The target is a NADAR domain-containing protein from Gammaproteobacteria.

Target sequence: MFEHDLTLEKAYHFARFDGDHLLSTASDHPILLEAQTWRTVEHYYQAHIAGSPKWVAAIVDAKSAKDAYAINKPWYRFHKKGWRSERRVLMTRALYTKVQMYPEVLQALMETEELMVIETSAYDHYWGIGRDQRGDNMLGKIWMDIRRKMTEKNSESQAPS

Starting nanobody (VHH) binder, numbered sequentially along the chain: QVQLQESGGGLVQPGGSLRLSCAASGSSFTVLFMGWYRQAPGKQREPVAISDGEGTTWYAEPVKGRFTISRDNAQNKVYLQMNSLKPEDTAVYYCWLGTEDSVFPSWGQGTQVTVSS

All structures and effects on binding described here are computed predictions, not measurements.

## Mutant 1: Asp52→Leu

The starting design serves as the first reference. Its Asp52, in CDR2, only grazes target Leu32. Substituting leucine is strongly disfavored by the calculation, so Asp52 stays. The mutant cannot be placed reliably on the target, which leaves no contacts to explain the result.

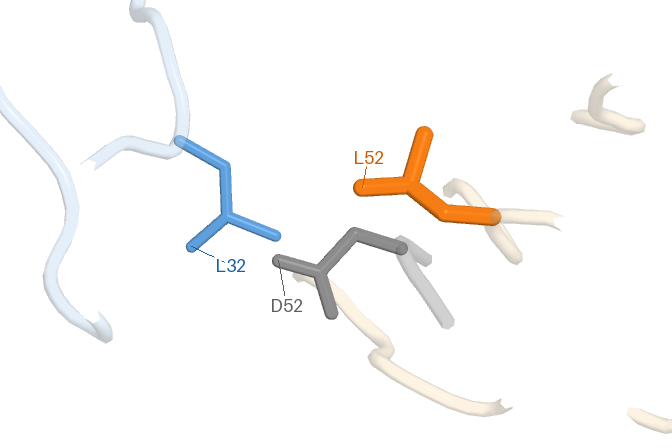
Asp52→Leu beside target Leu32, with the old side chain in gray, the new one in orange and the target in blue. Here and below, any dashes link polar atoms that lie close in one sampled model; the discussion ignores those that don't recur across predictions.

## Mutant 2: Trp58→Val

The binder's Trp58, also in CDR2, rests against target Pro30. The calculation favors valine here, and this mutant becomes the reference. Val58 keeps that contact and adds target Leu32. Elsewhere, binder Phe33 gains target Leu32 and binder Pro47 gains target Tyr102. The smaller side chain probably lets the neighboring hydrophobic surfaces settle closer together.

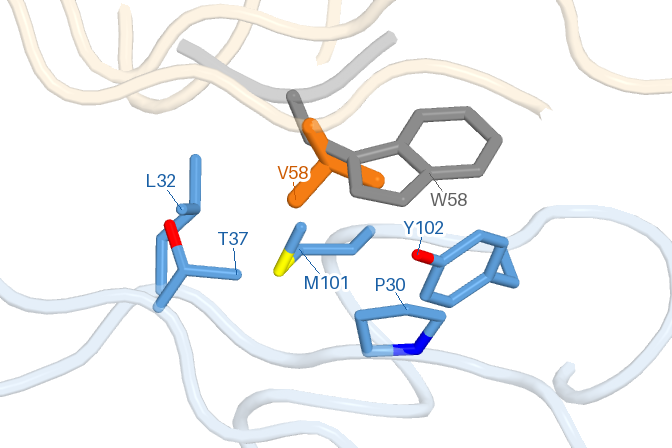
Trp58→Val with target Pro30, Leu32, Thr37, Met101 and Tyr102.

## Mutant 3: Asp101→Ile

In CDR3, Asp101 lies just within reach of target Lys153 and Ser157. Isoleucine is neither favored nor disfavored, and the reference stands. Ile101 brushes only target Ser157, while binder Val103 loses its packing against target Lys153. A hydrophobic side chain seems to find little to cover at this edge.

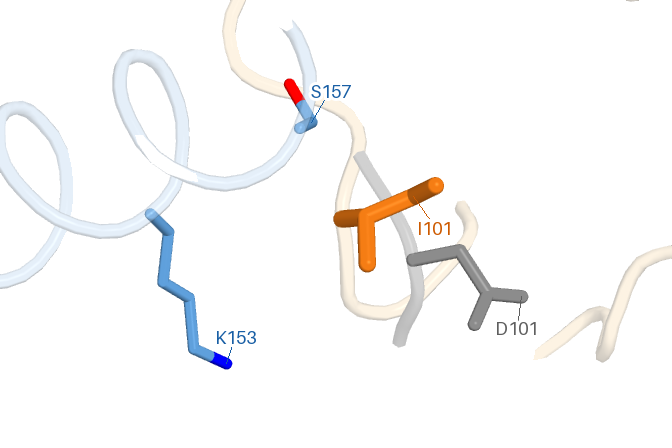
Asp101→Ile with target Lys153 and Ser157.

## Mutant 4: Ile50→Leu

Ile50 in CDR2 sits against target Met101 and Tyr102. Its isomer leucine is heavily disfavored by the calculation and is dropped. Leu50 reaches the same two residues, but binder Phe33 loses target Leu32. The contacts hardly account for so large an effect; the site may depend on isoleucine's branching close to the backbone.

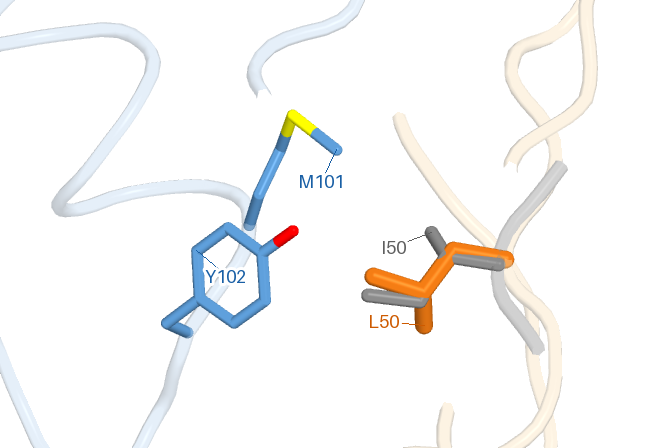
Ile50→Leu with target Met101 and Tyr102.

## Mutant 5: Ser102→Leu

Ser102 in CDR3 makes only glancing contact with target Lys153. Leucine is favored by the calculation and joins Val58 in the reference.

Leu102 lies against target Tyr96, Val99, Gln100 and Met150, and covering this largely nonpolar patch is the likely benefit. Other contacts shift too. Binder Phe33 gains target Thr97, binder Asp101 meets target Lys153, and the backbone hydrogen bond of binder Glu100 moves from target Lys153 to Tyr96. Binder Tyr37 stops packing against target Glu104, and binder Thr57 loses its backbone hydrogen bond to target Thr37.

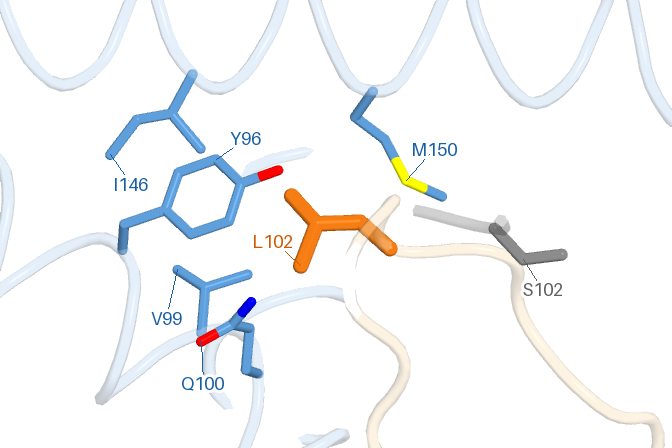
Ser102→Leu, with the old binder laid onto the new pose, near target Tyr96, Val99, Gln100, Ile146 and Met150.

## Mutant 6: Phe104→Leu

The ring of Phe104, in CDR3, contacts target Pro103, Leu106 and Met150. The calculation is indifferent to leucine, so the reference is unchanged. Leu104 retains only target Leu106, which suggests that this hydrophobic contact supplies much of what the ring offers.

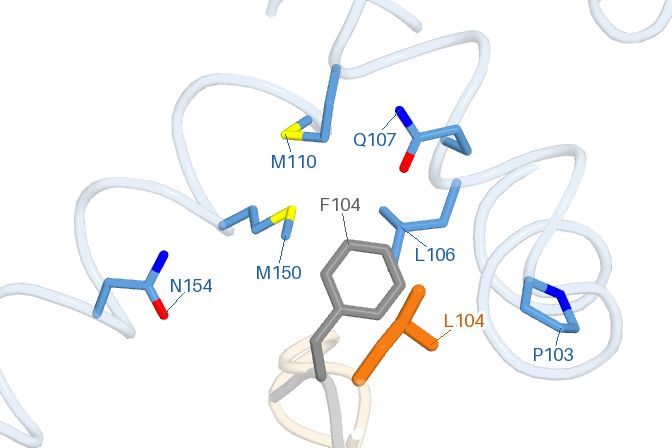
Phe104→Leu with target Pro103, Leu106, Gln107, Met110, Met150 and Asn154.

## Mutant 7: Gly98→Lys/Phe104→Trp

Two CDR3 residues change together: Gly98, which skims target Gln100, and Phe104, which lies on target Pro103, Leu106 and Met150. The pair is favored by the calculation, and both substitutions enter the reference.

Lys98 packs against target Gln100, although its charge comes close to the like charge of target Lys153. Trp104 spreads over target Leu106, Gln107 and Met110. Binder Tyr37 regains target Glu104, and the backbone hydrogen bonds of binder Thr57 and Glu100 return to target Thr37 and Lys153, respectively. In exchange, binder Glu100 leaves target Tyr96, binder Phe33 loses target Thr97, and binder Trp96 loses target Pro103. Fuller coverage of the helical surface may explain the gain, but neither substitution can be credited alone.

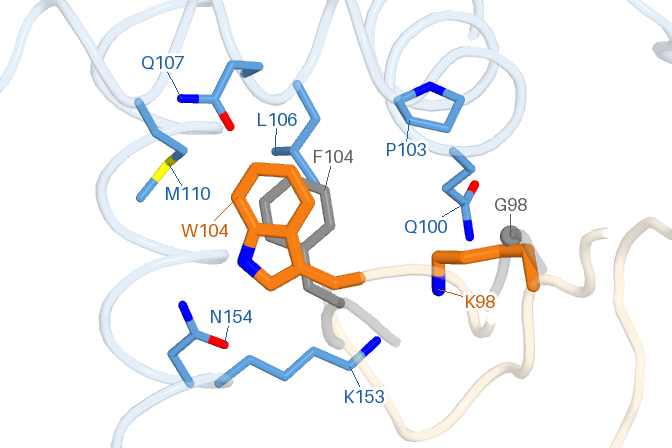
Gly98→Lys/Phe104→Trp with target Gln100, Pro103, Leu106, Gln107, Met110, Lys153 and Asn154.

## Mutant 8: Thr56→Phe/Val58→Trp

In CDR2, Thr56 touches target Leu32 and Gln36, while Val58 touches target Pro30 and Leu32. Making both aromatic is strongly disfavored, and neither change is kept. Phe56 contacts target Ala35 instead, and Trp58 keeps valine's partners. Binder Trp96 regains target Pro103, but binder Thr57 loses its backbone hydrogen bond to target Thr37. Two large rings may crowd this stretch, though their separate shares are unknown.

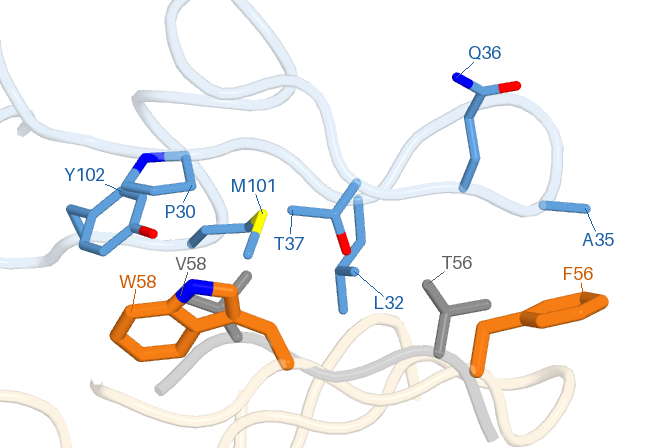
Thr56→Phe/Val58→Trp with target Pro30, Leu32, Ala35, Gln36, Thr37, Met101 and Tyr102.

## Mutant 9: Pro105→Leu

Pro105 in CDR3 leans on target Pro103. The calculation disfavors leucine, so proline remains. Leu105 keeps the same partner and binder Thr56 gains target Thr37, so lost contacts are not the explanation. Proline restricts the backbone and may help hold CDR3 in a suitable shape.

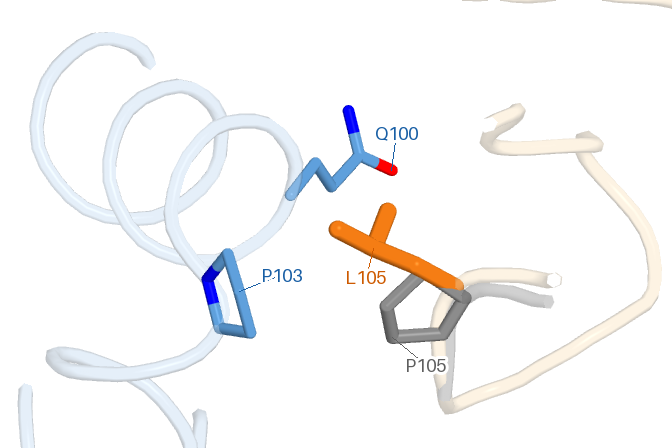
Pro105→Leu with target Gln100 and Pro103.

## Mutant 10: Thr56→Gln/Pro105→Arg

Longer polar side chains replace binder Thr56, which contacts target Leu32 and Gln36, and binder Pro105, which contacts target Pro103. This mutant is disfavored by a wide margin and is set aside.

Gln56 touches target Leu32 and Ala35 and hydrogen-bonds to the latter's backbone. Arg105 stays on target Pro103 and bonds to the backbone of target Val99 and Gln100, while binder Trp104 loses target Gln107. The new hydrogen bonds may not repay the cost of stripping water from flexible polar groups and giving up proline's rigidity. Either substitution could be responsible.

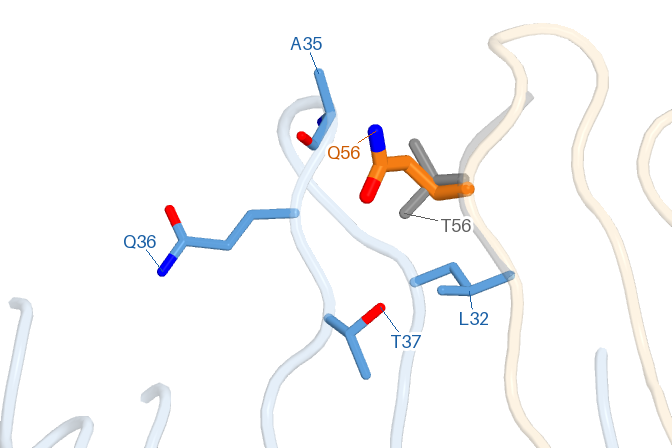
Thr56→Gln with target Leu32, Ala35, Gln36 and Thr37.

## Mutant 11: Phe33→Lys/Thr57→Phe

Phe33 in CDR1 nestles among target Leu32, Gln100 and Met101, and Thr57 in CDR2 makes a backbone hydrogen bond to target Thr37. The calculation strongly disfavors the double substitution, leaving the reference as it is.

Phe57 preserves the bond, whereas Lys33 keeps target Leu32 and Met101 but loses Gln100. Binder Tyr37 trades packing against target Glu104 for a hydrogen bond to the backbone of target Met101, and binder Thr56 adds target Ala35 and Thr37. Replacing a ring with a charge among nonpolar neighbors is a plausible cause, although Phe57 may contribute.

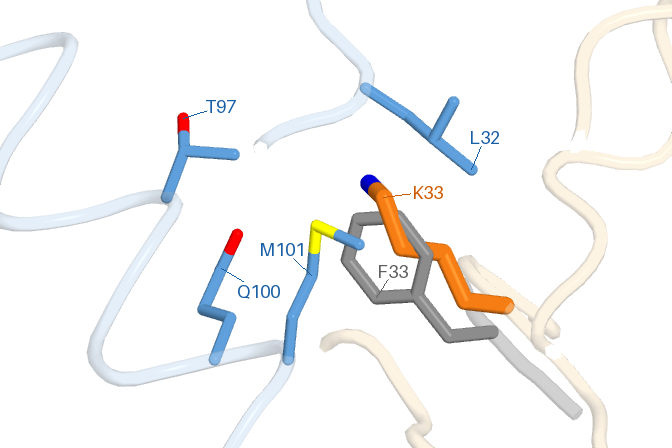
Phe33→Lys with target Leu32, Thr97, Gln100 and Met101.

## Mutant 12: Asp52→Ser

In the current reference, binder Asp52 packs against target Leu32. Serine makes no appreciable difference to the calculation and is not adopted. Ser52 holds that contact, while binder Thr56 shifts from target Leu32 and Gln36 to Ala35. Given the earlier leucine result, being small and polar may matter more here than being charged.

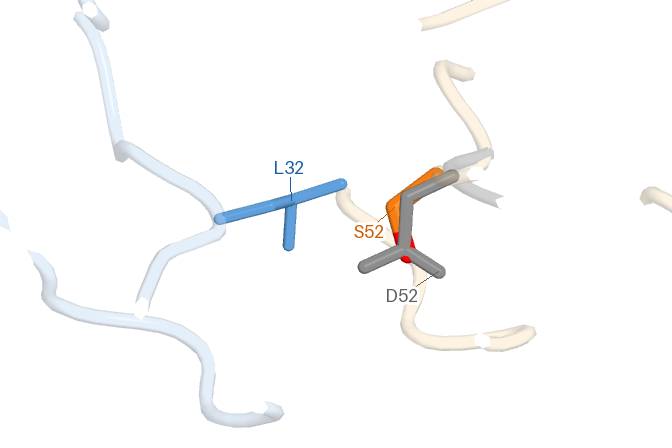
Asp52→Ser with target Leu32.

## Mutant 13: Asp101→Gly

Binder Asp101 has only a marginal contact, with target Lys153. Removing its side chain is neutral in the calculation, and the reference keeps aspartate. Gly101 is just as peripheral. As with isoleucine, the result suggests that the nearby opposite charges contribute little.

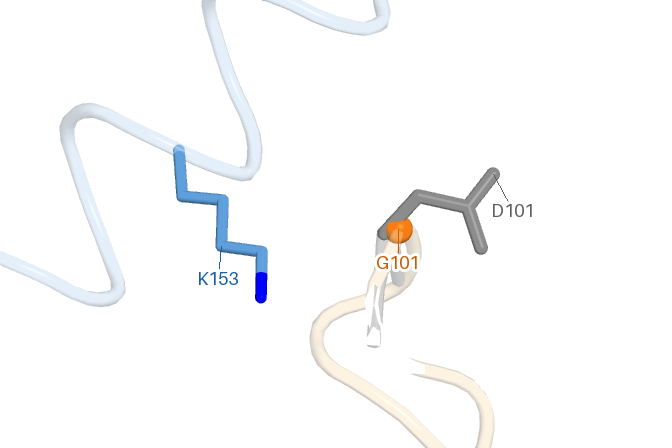
Asp101→Gly with target Lys153.

## Mutant 14: Phe33→Ser

Here binder Phe33, the partner of target Leu32, Gln100 and Met101, is changed on its own. Serine is sharply disfavored by the calculation, so phenylalanine stays. Ser33 loses target Leu32 and scarcely reaches the other two. The ring probably fills a space that a small polar group leaves empty.

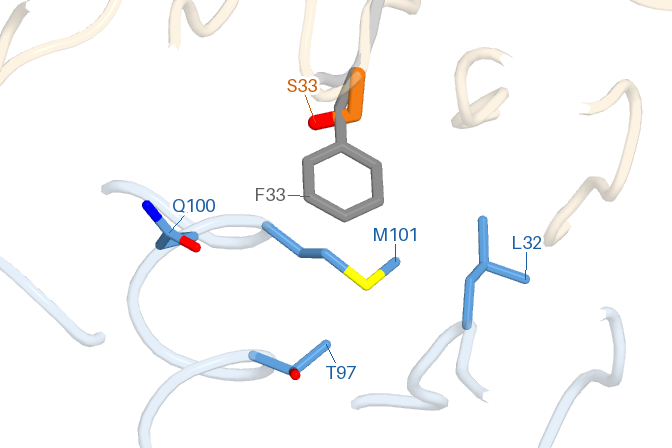
Phe33→Ser with target Leu32, Thr97, Gln100 and Met101.

## Mutant 15: Ser51→Lys

Ser51 in CDR2 lightly brushes target Leu32. With lysine, the calculation shows no preference, and the substitution is not carried forward. Lys51 makes the same faint contact, so its charge probably stays clear of the interface. Binder Thr56 gains target Ala35 and binder Val58 gains target Thr37, while binder Trp104 loses target Met110.

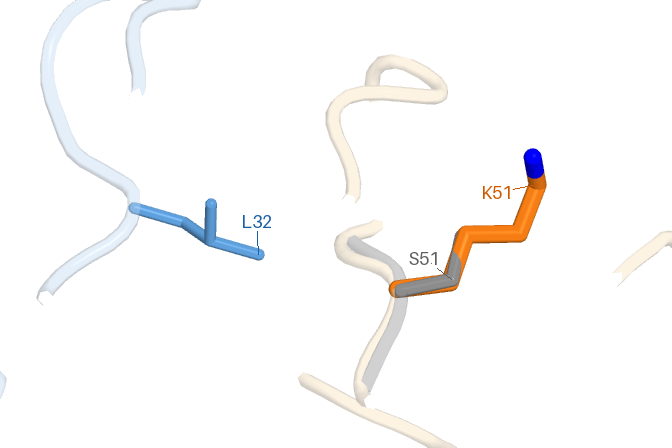
Ser51→Lys with target Leu32.

## What the predictions favor

The best design overall is mutant 7, which carries Trp58→Val/Gly98→Lys/Ser102→Leu/Phe104→Trp. The calculation strongly favors it over the starting nanobody, and its interface is modelled with confidence.

Final sequence: QVQLQESGGGLVQPGGSLRLSCAASGSSFTVLFMGWYRQAPGKQREPVAISDGEGTTVYAEPVKGRFTISRDNAQNKVYLQMNSLKPEDTAVYYCWLKTEDLVWPSWGQGTQVTVSS

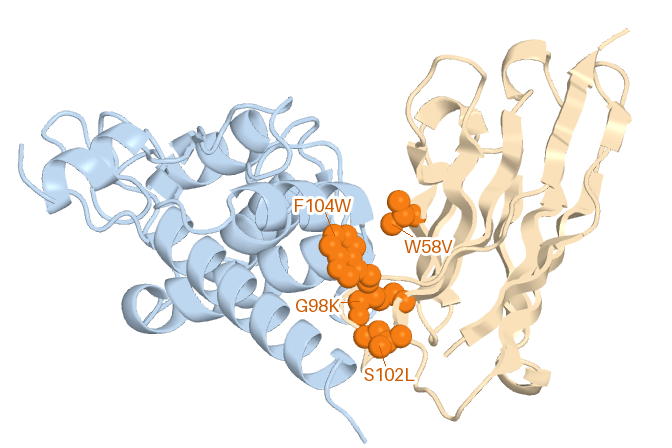
The final complex, with the target in pale blue, the binder in pale orange and the side chains that differ from the start as orange spheres.

The predictions favor a closely fitted, mostly hydrophobic surface over target Pro30, Leu32 and Gln100 to Pro103. On the binder, that means an aromatic ring at 33, isoleucine at 50 and a compact valine at 58. Binder Tyr37, Pro47, Trp96, Pro105 and Trp107 extend this surface, and binder Tyr37, Thr57 and Glu100 supply hydrogen bonds to target Glu104, Thr37 and Lys153, respectively.

In CDR3, nonpolar Val103 and Trp104 together cover target Leu106, Met110 and Met150, with Trp104 and Lys98 supported only as a pair. Leucine is favored over serine at binder position 102, although the packing it first makes is not among the final design's contacts. Binder positions 51 and 101 tolerate the substitutions tried, and 52 accepts aspartate or serine.

For predicted binding, the binder changes to avoid are removing the Phe33 ring, putting leucine at 50 or 52, and replacing Pro105. Enlarging Thr56 is also suspect, though it is tested only in double mutants. Overall, the calculation appears to reward side chains that fit the target's nonpolar patches more than added bulk or extra hydrogen bonds alone.